Redesigning a minibinder for the ATP synthase delta subunit

The target is bacterial ATP synthase subunit delta.

Target sequence: MLSKGGDPLRDFTISRRYAKALLFLGQEDGNYLRYGKELEAFRSLLQKETQVKEILASPIYESTSRTKLLNLILEKTDFSPTTKSFLQLLQSKGRLGYLEGICLYYQQLTDELSNVTRAVVTSANKLSEDIIHRIQEALKQVVKKEVLVTVKEDPAIIGGIVAQVGDLLLDGSLQTQLKRLKESLRRGEGI

Starting binder sequence: MSELDLEEMSAAEKAELDRLLDEAERAEDEEGGEEGVMRTLAMIVRFIVRFNRRLRRRRRRRRRQ

Here is the predicted structure of the unmutated complex.
């Protein structure tokens, strides 16, 4: 990523491979949710500390210096030995530049294992908590999974609410969307 | 604390790590063998965990003497 020319398919493949390796370890010891939280915490730390991110990811700096910096940072964390060692492996391979992709793919994998679905709800106006809860409950009934809702405001949307969960697109008023979901559930259950 | 202190590795430990890293590098450059790459990376992480744990034990014992 940094000094290497990027092949997007290779970059995704590398991120997937490291994410799967960490998931394998986390499934083996039952800590896969913890490892995901710790990995996200490290990503968030680097987003806030851009100079640290540049030093750790840049080939301009010596490998020994980058390793020492990483170890100093990890010493201040309560991360598991597995997460710390995983990050050390990434550093030793010059792969900390893939951290964003690794975090994203790891989250997708752990969402699947935890039977969680993520939904994006876009509205022209701010949604009340009541409306968000109604959408969440309706989606849970349709997908039979826990639903995590992210709300976005987009004034360019003409009237109403747009919700997307995978291939499912809900457009219109909450009551119309609830009627569509109720009808889908009735048909699916053979009532 | 040093989580990965390569200067404290024995020659045998360094050789094992180098072999595993080379194995992972080859597997990552080839199409196919996705499960093998995943397992090799997991093995390297386990190696680093074990080494760091042993290093901490060695350091504690020296201090208690």
């Amino acid at each position: 990523m940094l000094s290497k020319g990027g092949d997007p398919l290779r970059d995704f493949t590398i991120s997937r491979r490291y994410a799967k390796a960490l998931l394998f370890l986390g499934q083996e010891d039952g800590n896969y949710l913890r490892y995901g939280k710790e990995l996200e915490a490290f990503r968030s730390l680097l987003q806030k500390e851009t100079q640290v991110k540049e030093i750790l990811a840049s080939p301009i700096y010596e490998s020994t210096s980058r390793t020492k910096l990483l170890n100093l940072i990890l010493e201040k964390t309560d991360f598991s030995p597995t997460t710390k060692s995983f990050l050390q492996l990434l550093q030793s391979k010059g792969r900390l530049g893939y951290l964003e992709g690794i975090c994203l793919y790891y989250q997708q994998l752990t969402d699947e294992l935890s039977n969680v679905t993520r939904a994006v709800v876009t509205s022209a106006n701010k949604l009340s908590e009541d409306i968000i809860h109604r959408i969440q409950e309706a989606l849970k009934q349709v997908v039979k999974k826990e639903v995590l809702v992210t709300v976005k405001e987009d004034p360019a949307i003409i009237g109403g609410i747009v919700a997307q969960v995978g291939d499912l697109l809900l457009d219109g008023s909450l009551q119309t969307q609830l009627k569509r979901l109720k009808e889908s559930l009735r048909r699916g259950e053979g009532i | 604390m040093s989580e990965l202190d390569l200067e404290e590795m024995s020659a045998a430990e360094k050789a094992e790590l180098d072999r595993l890293l080379d194995e992972a590098e080859r597997a990552e450059d080839e199409e196919g063998g996705e499960e093998g790459v995943m397992r090799t990376l997991a093995m390297i992480v386990r190696f680093i965990v074990r080494f760091n744990r042993r290093l901490r034990r060695r350091r504690r014992r020296r201090r208690r003497q």

All structures and outcomes here are model predictions, and none comes from an experiment.

Round 1. Glu28Asp + Val37Leu + Ile48Asn is predicted to diminish binding sharply, leaving no reliable pose. In the starting design, our baseline, binder Glu28 forms a salt bridge with target Lys93, while second-helix residues Val37 and Ile48 rest against the target's Arg17 and Ser85/Leu89, respectively. Polar asparagine probably suits the leucine surface poorly, but any of these substitutions could contribute.

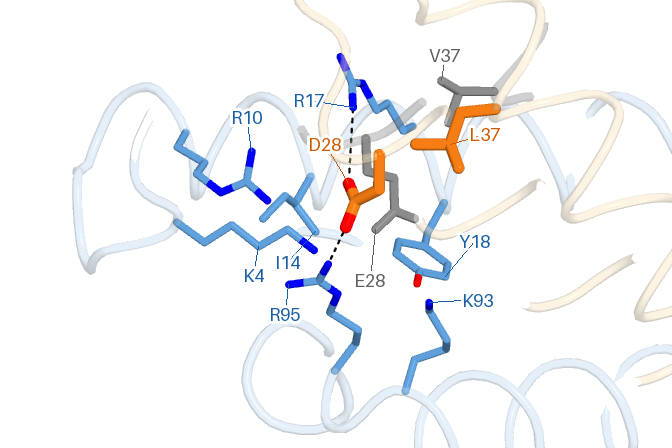
Glu28Asp and Val37Leu near target Arg17, Lys93 and Arg95, with old side chains gray, new ones orange and target residues blue. Throughout, dashed lines are the polar contacts of just the one model drawn; the description keeps to bonds found in a majority of the models.

Round 2. With Glu28Tyr + Leu41Phe, predicted binding falls steeply, and the model cannot place the binder with confidence. Tyrosine lacks the charge that paired with target Lys93, and phenylalanine brings a rigid ring where leucine met target Arg17, Tyr18 and Ala21. We cannot separate their effects.

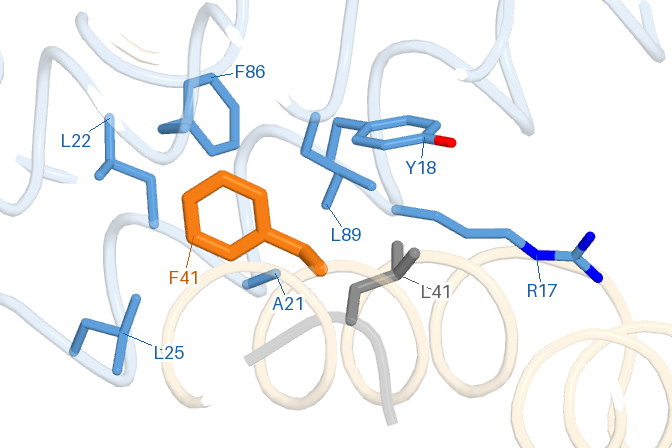
Leu41Phe, laid onto the baseline's pose, near target Arg17, Tyr18 and Ala21.

Round 3. Glu25Tyr + Ala42Gly is predicted to diminish binding greatly, with no dependable pose. Binder Glu25 has no lasting target contact, whereas Ala42 sits against target Phe24 and Leu25. Glycine removes that methyl group and tends to loosen helices, making it the likelier suspect.

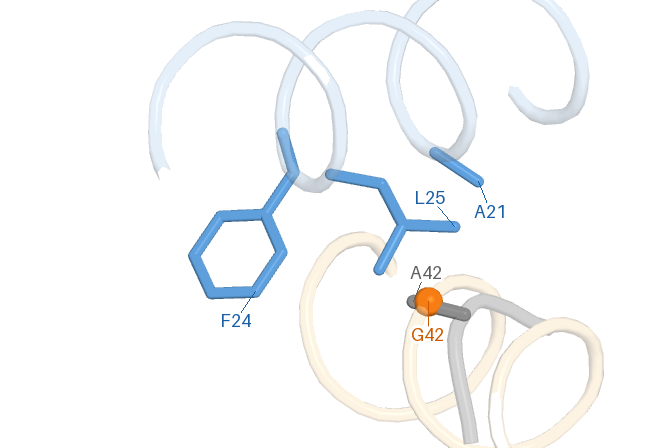
Ala42Gly beside target Ala21, Phe24 and Leu25.

Round 4. Glu3Met + Glu30Trp brings a large predicted loss of binding and an uncertain pose. Both are binder loop positions: Glu3 only grazes target Asn71 and Gln88, and Glu30 holds no regular contact. The contacts do not explain this result.

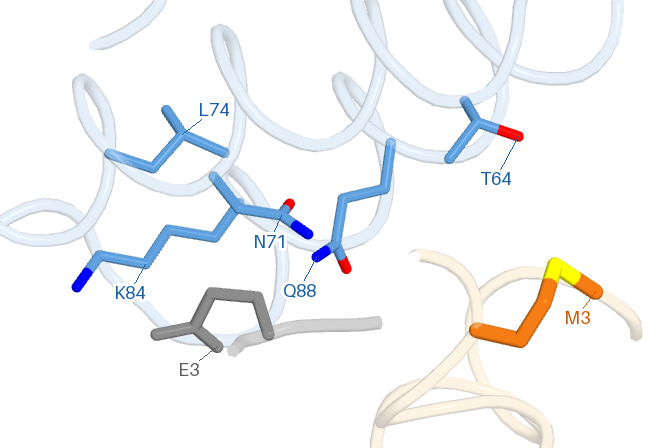
Glu3Met, laid onto the baseline's pose, near target Asn71 and Gln88.

Round 5. Val45Leu alone is predicted to diminish binding, and the pose becomes unreliable. The binder's valine nestles against target Leu25, Ser85 and Phe86. Leucine is also hydrophobic but reaches farther, which suggests that shape matters on this patch.

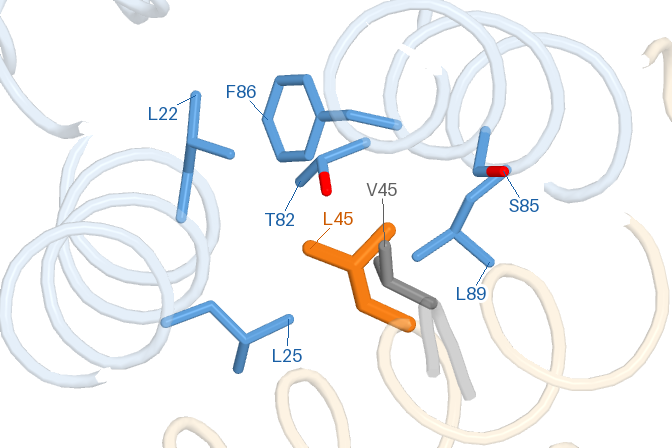
Val45Leu among target Leu25, Ser85 and Phe86.

Round 6. Met1Phe + Glu30Ile + Glu34Asp leaves predicted binding about level, so we keep the baseline. Binder position 1 loses a faint touch on target Glu75, and position 30 stays unengaged. Asp34, early in the second helix, preserves the salt bridges to target Arg16 and Arg17, so the shorter acid apparently suffices.

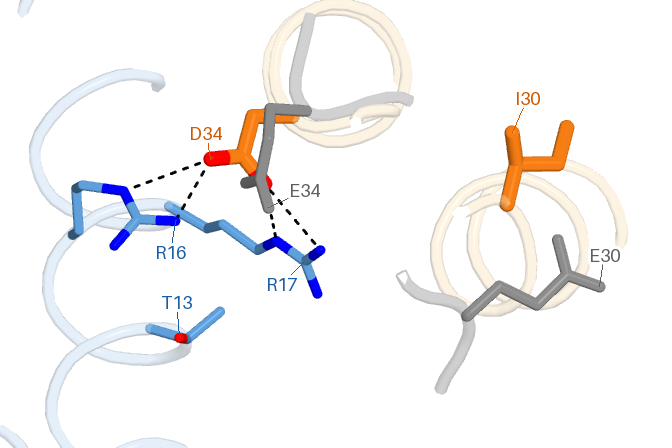
Glu34Asp and Glu30Ile, with target Thr13, Arg16 and Arg17.

Round 7. Leu4Asp + Leu21Ile + Ala42Leu is predicted to diminish binding severely, and no trustworthy pose emerges. Binder Leu4 lay against target Gln88, and Leu21 brushed target Lys93. Leucine at 42 may crowd target Phe24 and Leu25, where alanine fitted, though the other substitutions cloud that inference.

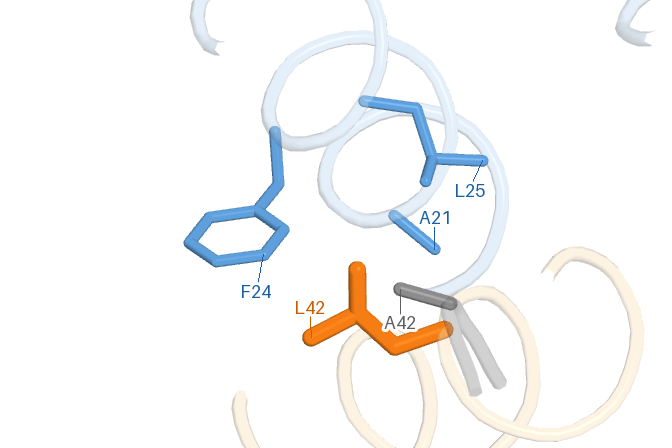
Ala42Leu, laid onto the baseline's pose, beside target Ala21, Phe24 and Leu25.

Round 8. Val37Ile makes little difference to predicted binding and is not kept. Either side chain leans on target Arg17, whose hydrocarbon stem can support a nonpolar neighbor. The extra carbon seems to add nothing.

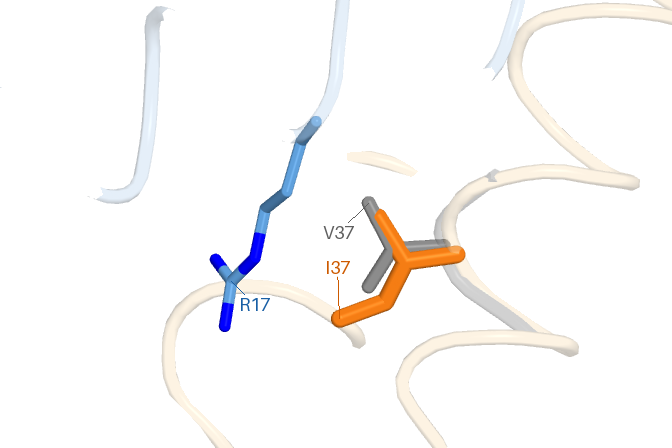
Val37Ile next to target Arg17.

Round 9. Predicted binding drops heavily with Leu4Glu + Glu34Tyr + Asn52Gln, and the binder's placement is unresolved. Tyrosine cannot replace the salt bridges from binder Glu34 to target Arg16 and Arg17. The other substitutions alter both residues that met target Gln88, Leu4 by packing and Asn52 by hydrogen bonding, so the blame may be shared.

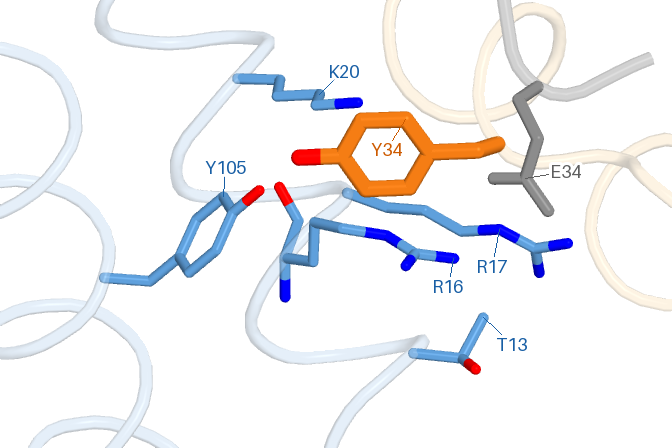
Glu34Tyr, laid onto the baseline's pose, near target Arg16, Arg17 and Lys20.

Round 10. Glu31Asp + Glu34Asp + Met38Phe is predicted to boost binding and becomes the baseline. Binder Asp34 pairs with target Lys20 as well as Arg16 and Arg17, while position 31 stays unengaged. Phe38 covers target Lys20, Ala21 and Phe24 as methionine did, perhaps more snugly with its flat ring. Binder Glu3 also gains contacts with target Ser63, Thr67 and Ser92. No single substitution can claim the credit.

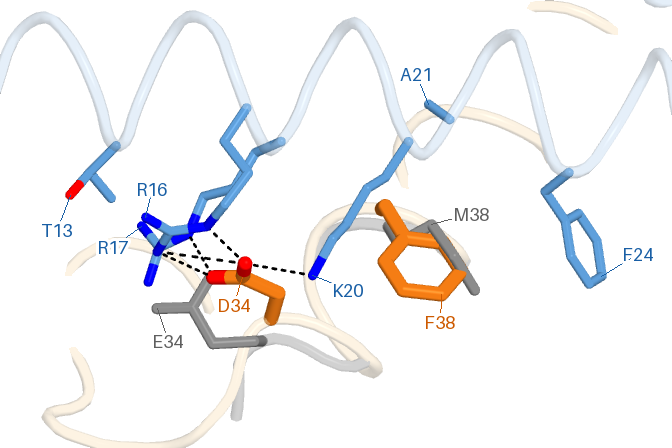
Glu34Asp and Met38Phe, with target Arg16, Arg17, Lys20, Ala21 and Phe24.

Round 11. Glu3Gly + Thr40Ser is predicted to boost binding further, and we carry both forward. Binder Glu3 gives up its packing on target Ser63 and Ser92, its salt bridge to Arg66 and its backbone hydrogen bond to Thr67; glycine merely skims that surface. Position 40 has no persistent contact either way. The contacts leave this gain unexplained.

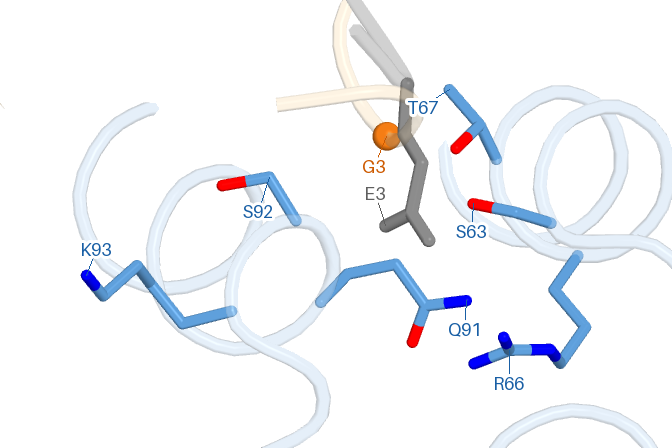
Glu3Gly near target Ser63, Arg66, Thr67 and Ser92.

Round 12. Glu28Asp + Leu41Ala is predicted to diminish binding drastically, without a credible pose. Binder Glu28, which pairs with target Arg95 in this baseline, is shortened. Alanine at 41 probably leaves a gap where leucine covered target Arg17, Tyr18 and Ala21, although both substitutions may matter.

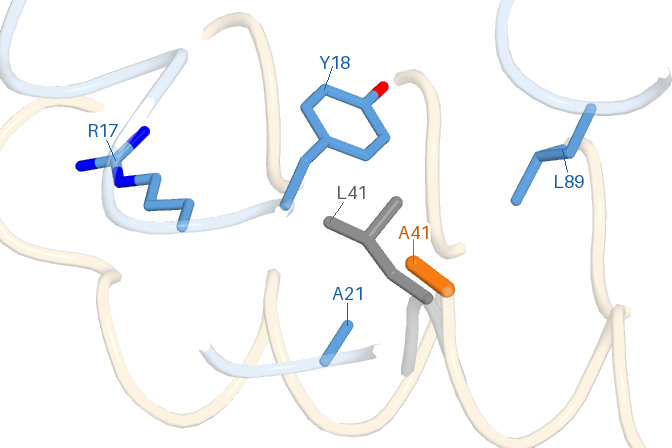
Leu41Ala facing target Arg17, Tyr18, Ala21 and Leu89.

Round 13. Under Ser2Ala + Gly33Ser, predicted binding holds roughly steady, and the baseline stands. Binder position 2 trades a hydrogen bond to target Ser63 for a backbone one to Thr67, and position 33 loses a glancing contact with target Arg17. These loop positions appear tolerant.

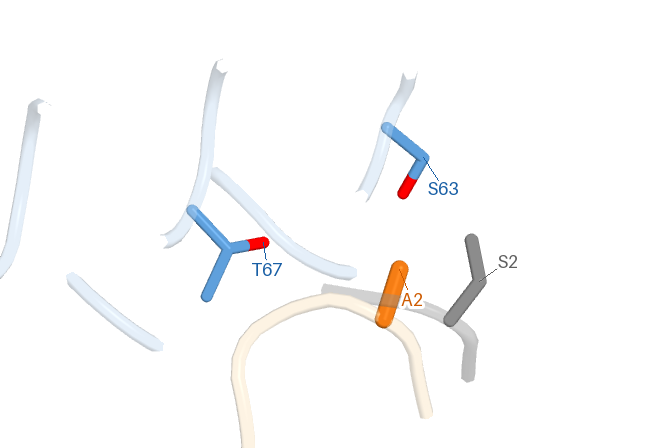
Ser2Ala near target Ser63 and Thr67.

Round 14. Leu41Tyr is predicted to boost binding, giving us a new baseline. The binder's tyrosine keeps the packing against target Arg17, Tyr18 and Ala21 and adds a hydrogen bond to Arg95. A ring with a polar tip plausibly suits a hydrophobic site bordered by arginine. Phenylalanine lacks that hydroxyl, but round 2 also changed Glu28, so it offers no clean comparison.

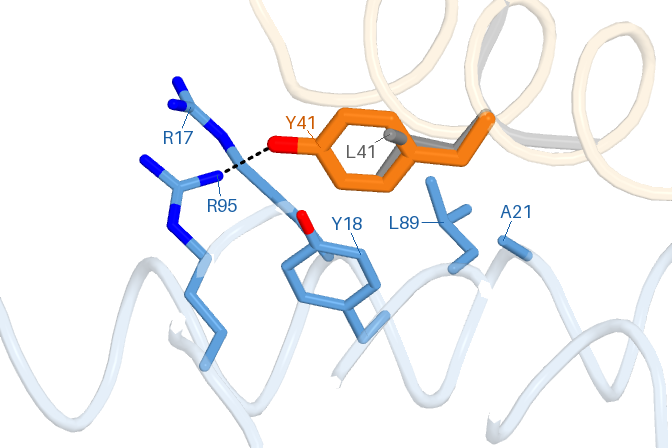
Leu41Tyr among target Arg17, Tyr18, Ala21 and Arg95.

Round 15. Leu4Ile has no appreciable effect on predicted binding, and leucine stays. By now this binder loop residue only brushes target Thr67, and isoleucine adds a light touch on Ser92. Such peripheral contacts probably contribute little.

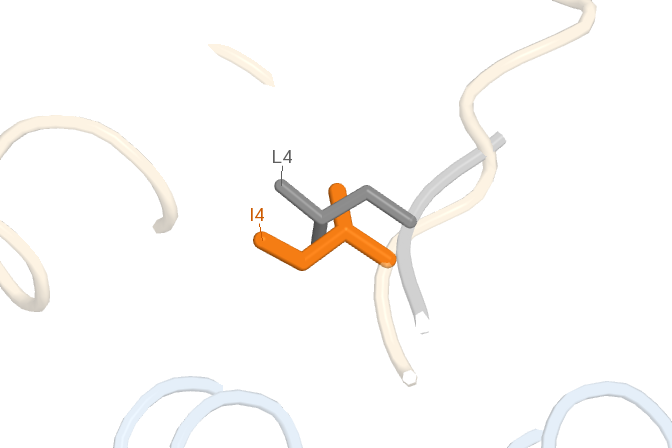
Leu4Ile, with no target residue close enough to be drawn.

Round 16. Phe38Leu + Arg39Gln + Ala42Pro is predicted to diminish binding markedly, and the pose is lost to uncertainty. Each of the original binder residues lies against target Phe24, with Phe38 also covering Lys20 and Ala21, and Ala42 meeting Leu25. Besides reshaping that surface, the substitutions put proline inside the helix, where it likely breaks backbone hydrogen bonding.

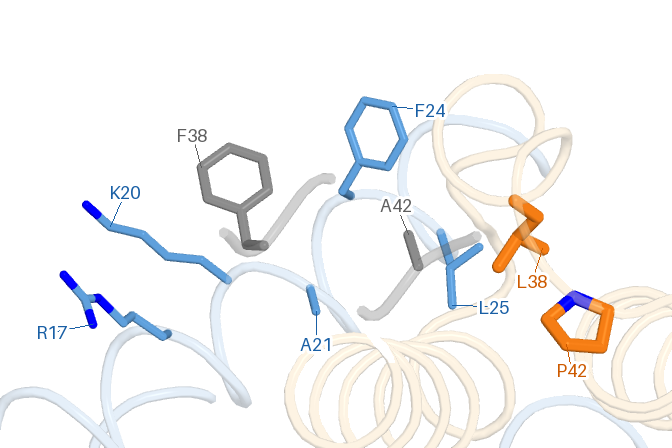
Phe38Leu and Ala42Pro, laid onto the baseline's pose, near target Lys20, Ala21, Phe24 and Leu25.

Round 17. For Tyr41Leu + Arg46Lys + Asn52Val, the prediction is much diminished binding. Binder Leu41 still packs, even reaching target Leu89, but loses the hydrogen bond to Arg95, and Val52 loses the one to target Gln88. Lys46 retains the contact with target Leu25 and the salt bridge to target Glu28. Binder Arg56 also ends up near target Lys84, a like charge. Lost hydrogen bonds and repulsion could together account for the drop.

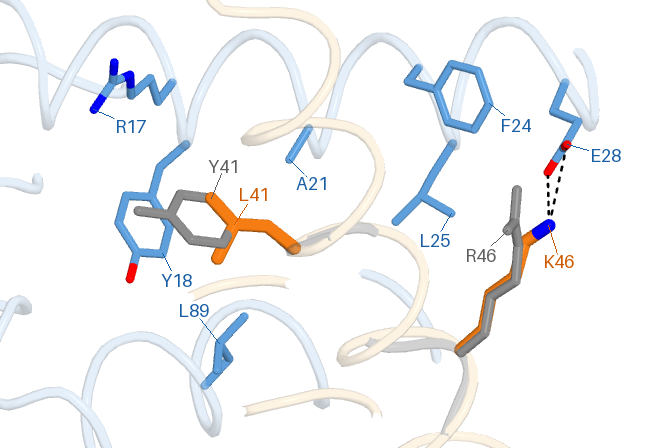
Tyr41Leu and Arg46Lys, with target Arg17, Tyr18, Leu25, Glu28 and Leu89.

Round 18. Glu28Asp on its own is predicted to diminish binding, so glutamate remains. On the binder's first helix, aspartate keeps the salt bridge to target Arg95 and adds others to Arg10 and Arg17. The contacts do not explain the loss, and they show that extra salt bridges need not improve a design.

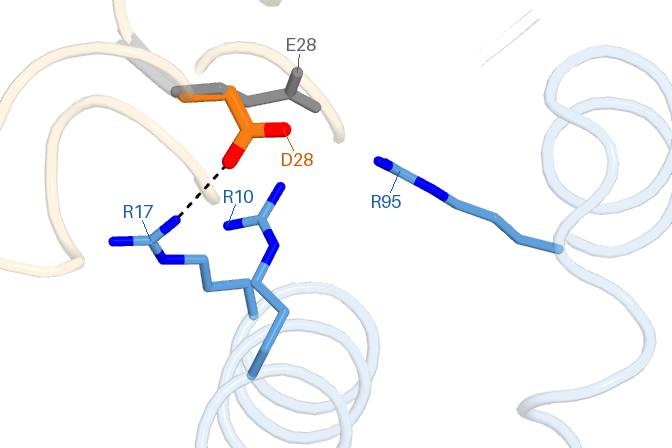
Glu28Asp near target Arg10, Arg17 and Arg95.

The best design is the one from round 14, carrying Glu3Gly + Glu31Asp + Glu34Asp + Met38Phe + Thr40Ser + Leu41Tyr. It is predicted to bind far better than the starting design, with a confidently modelled interface.

Final binder sequence: MSGLDLEEMSAAEKAELDRLLDEAERAEDEDGGDEGVFRSYAMIVRFIVRFNRRLRRRRRRRRRQ

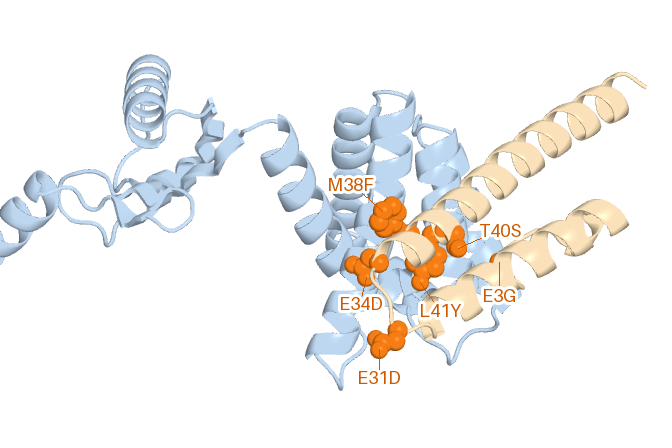
The whole final complex, with the target pale blue, the binder pale orange and side chains that differ from the start as orange spheres.

So what does this target want? The predictions favor a binder helix with a closely fitted hydrophobic face laid across the target's helices. At binder position 41 they favor tyrosine, which packs on target Arg17, Tyr18 and Ala21 and hydrogen bonds to Arg95. Binder Phe38 and small Ala42 meet target Phe24, compact Val45 fits against target Leu25 and Phe86, and Ile44 and Ile48 cover target Leu89. Position 37 accepts valine or isoleucine.

Around that face, the favored binder has complementary polar groups: an acid at 34 for target Arg16, Arg17 and Lys20, glutamate at 28 for target Arg95, a positive side chain at 46 for target Glu28, and asparagine at 52 for target Gln88.

The predictions argue directly against leucine at 45 and aspartate at 28. More tentatively, because these came in combinations, they discourage glycine, leucine or proline at 42, alanine at 41, asparagine at 48, and giving up the acid at 34 or the hydrogen bond at 52.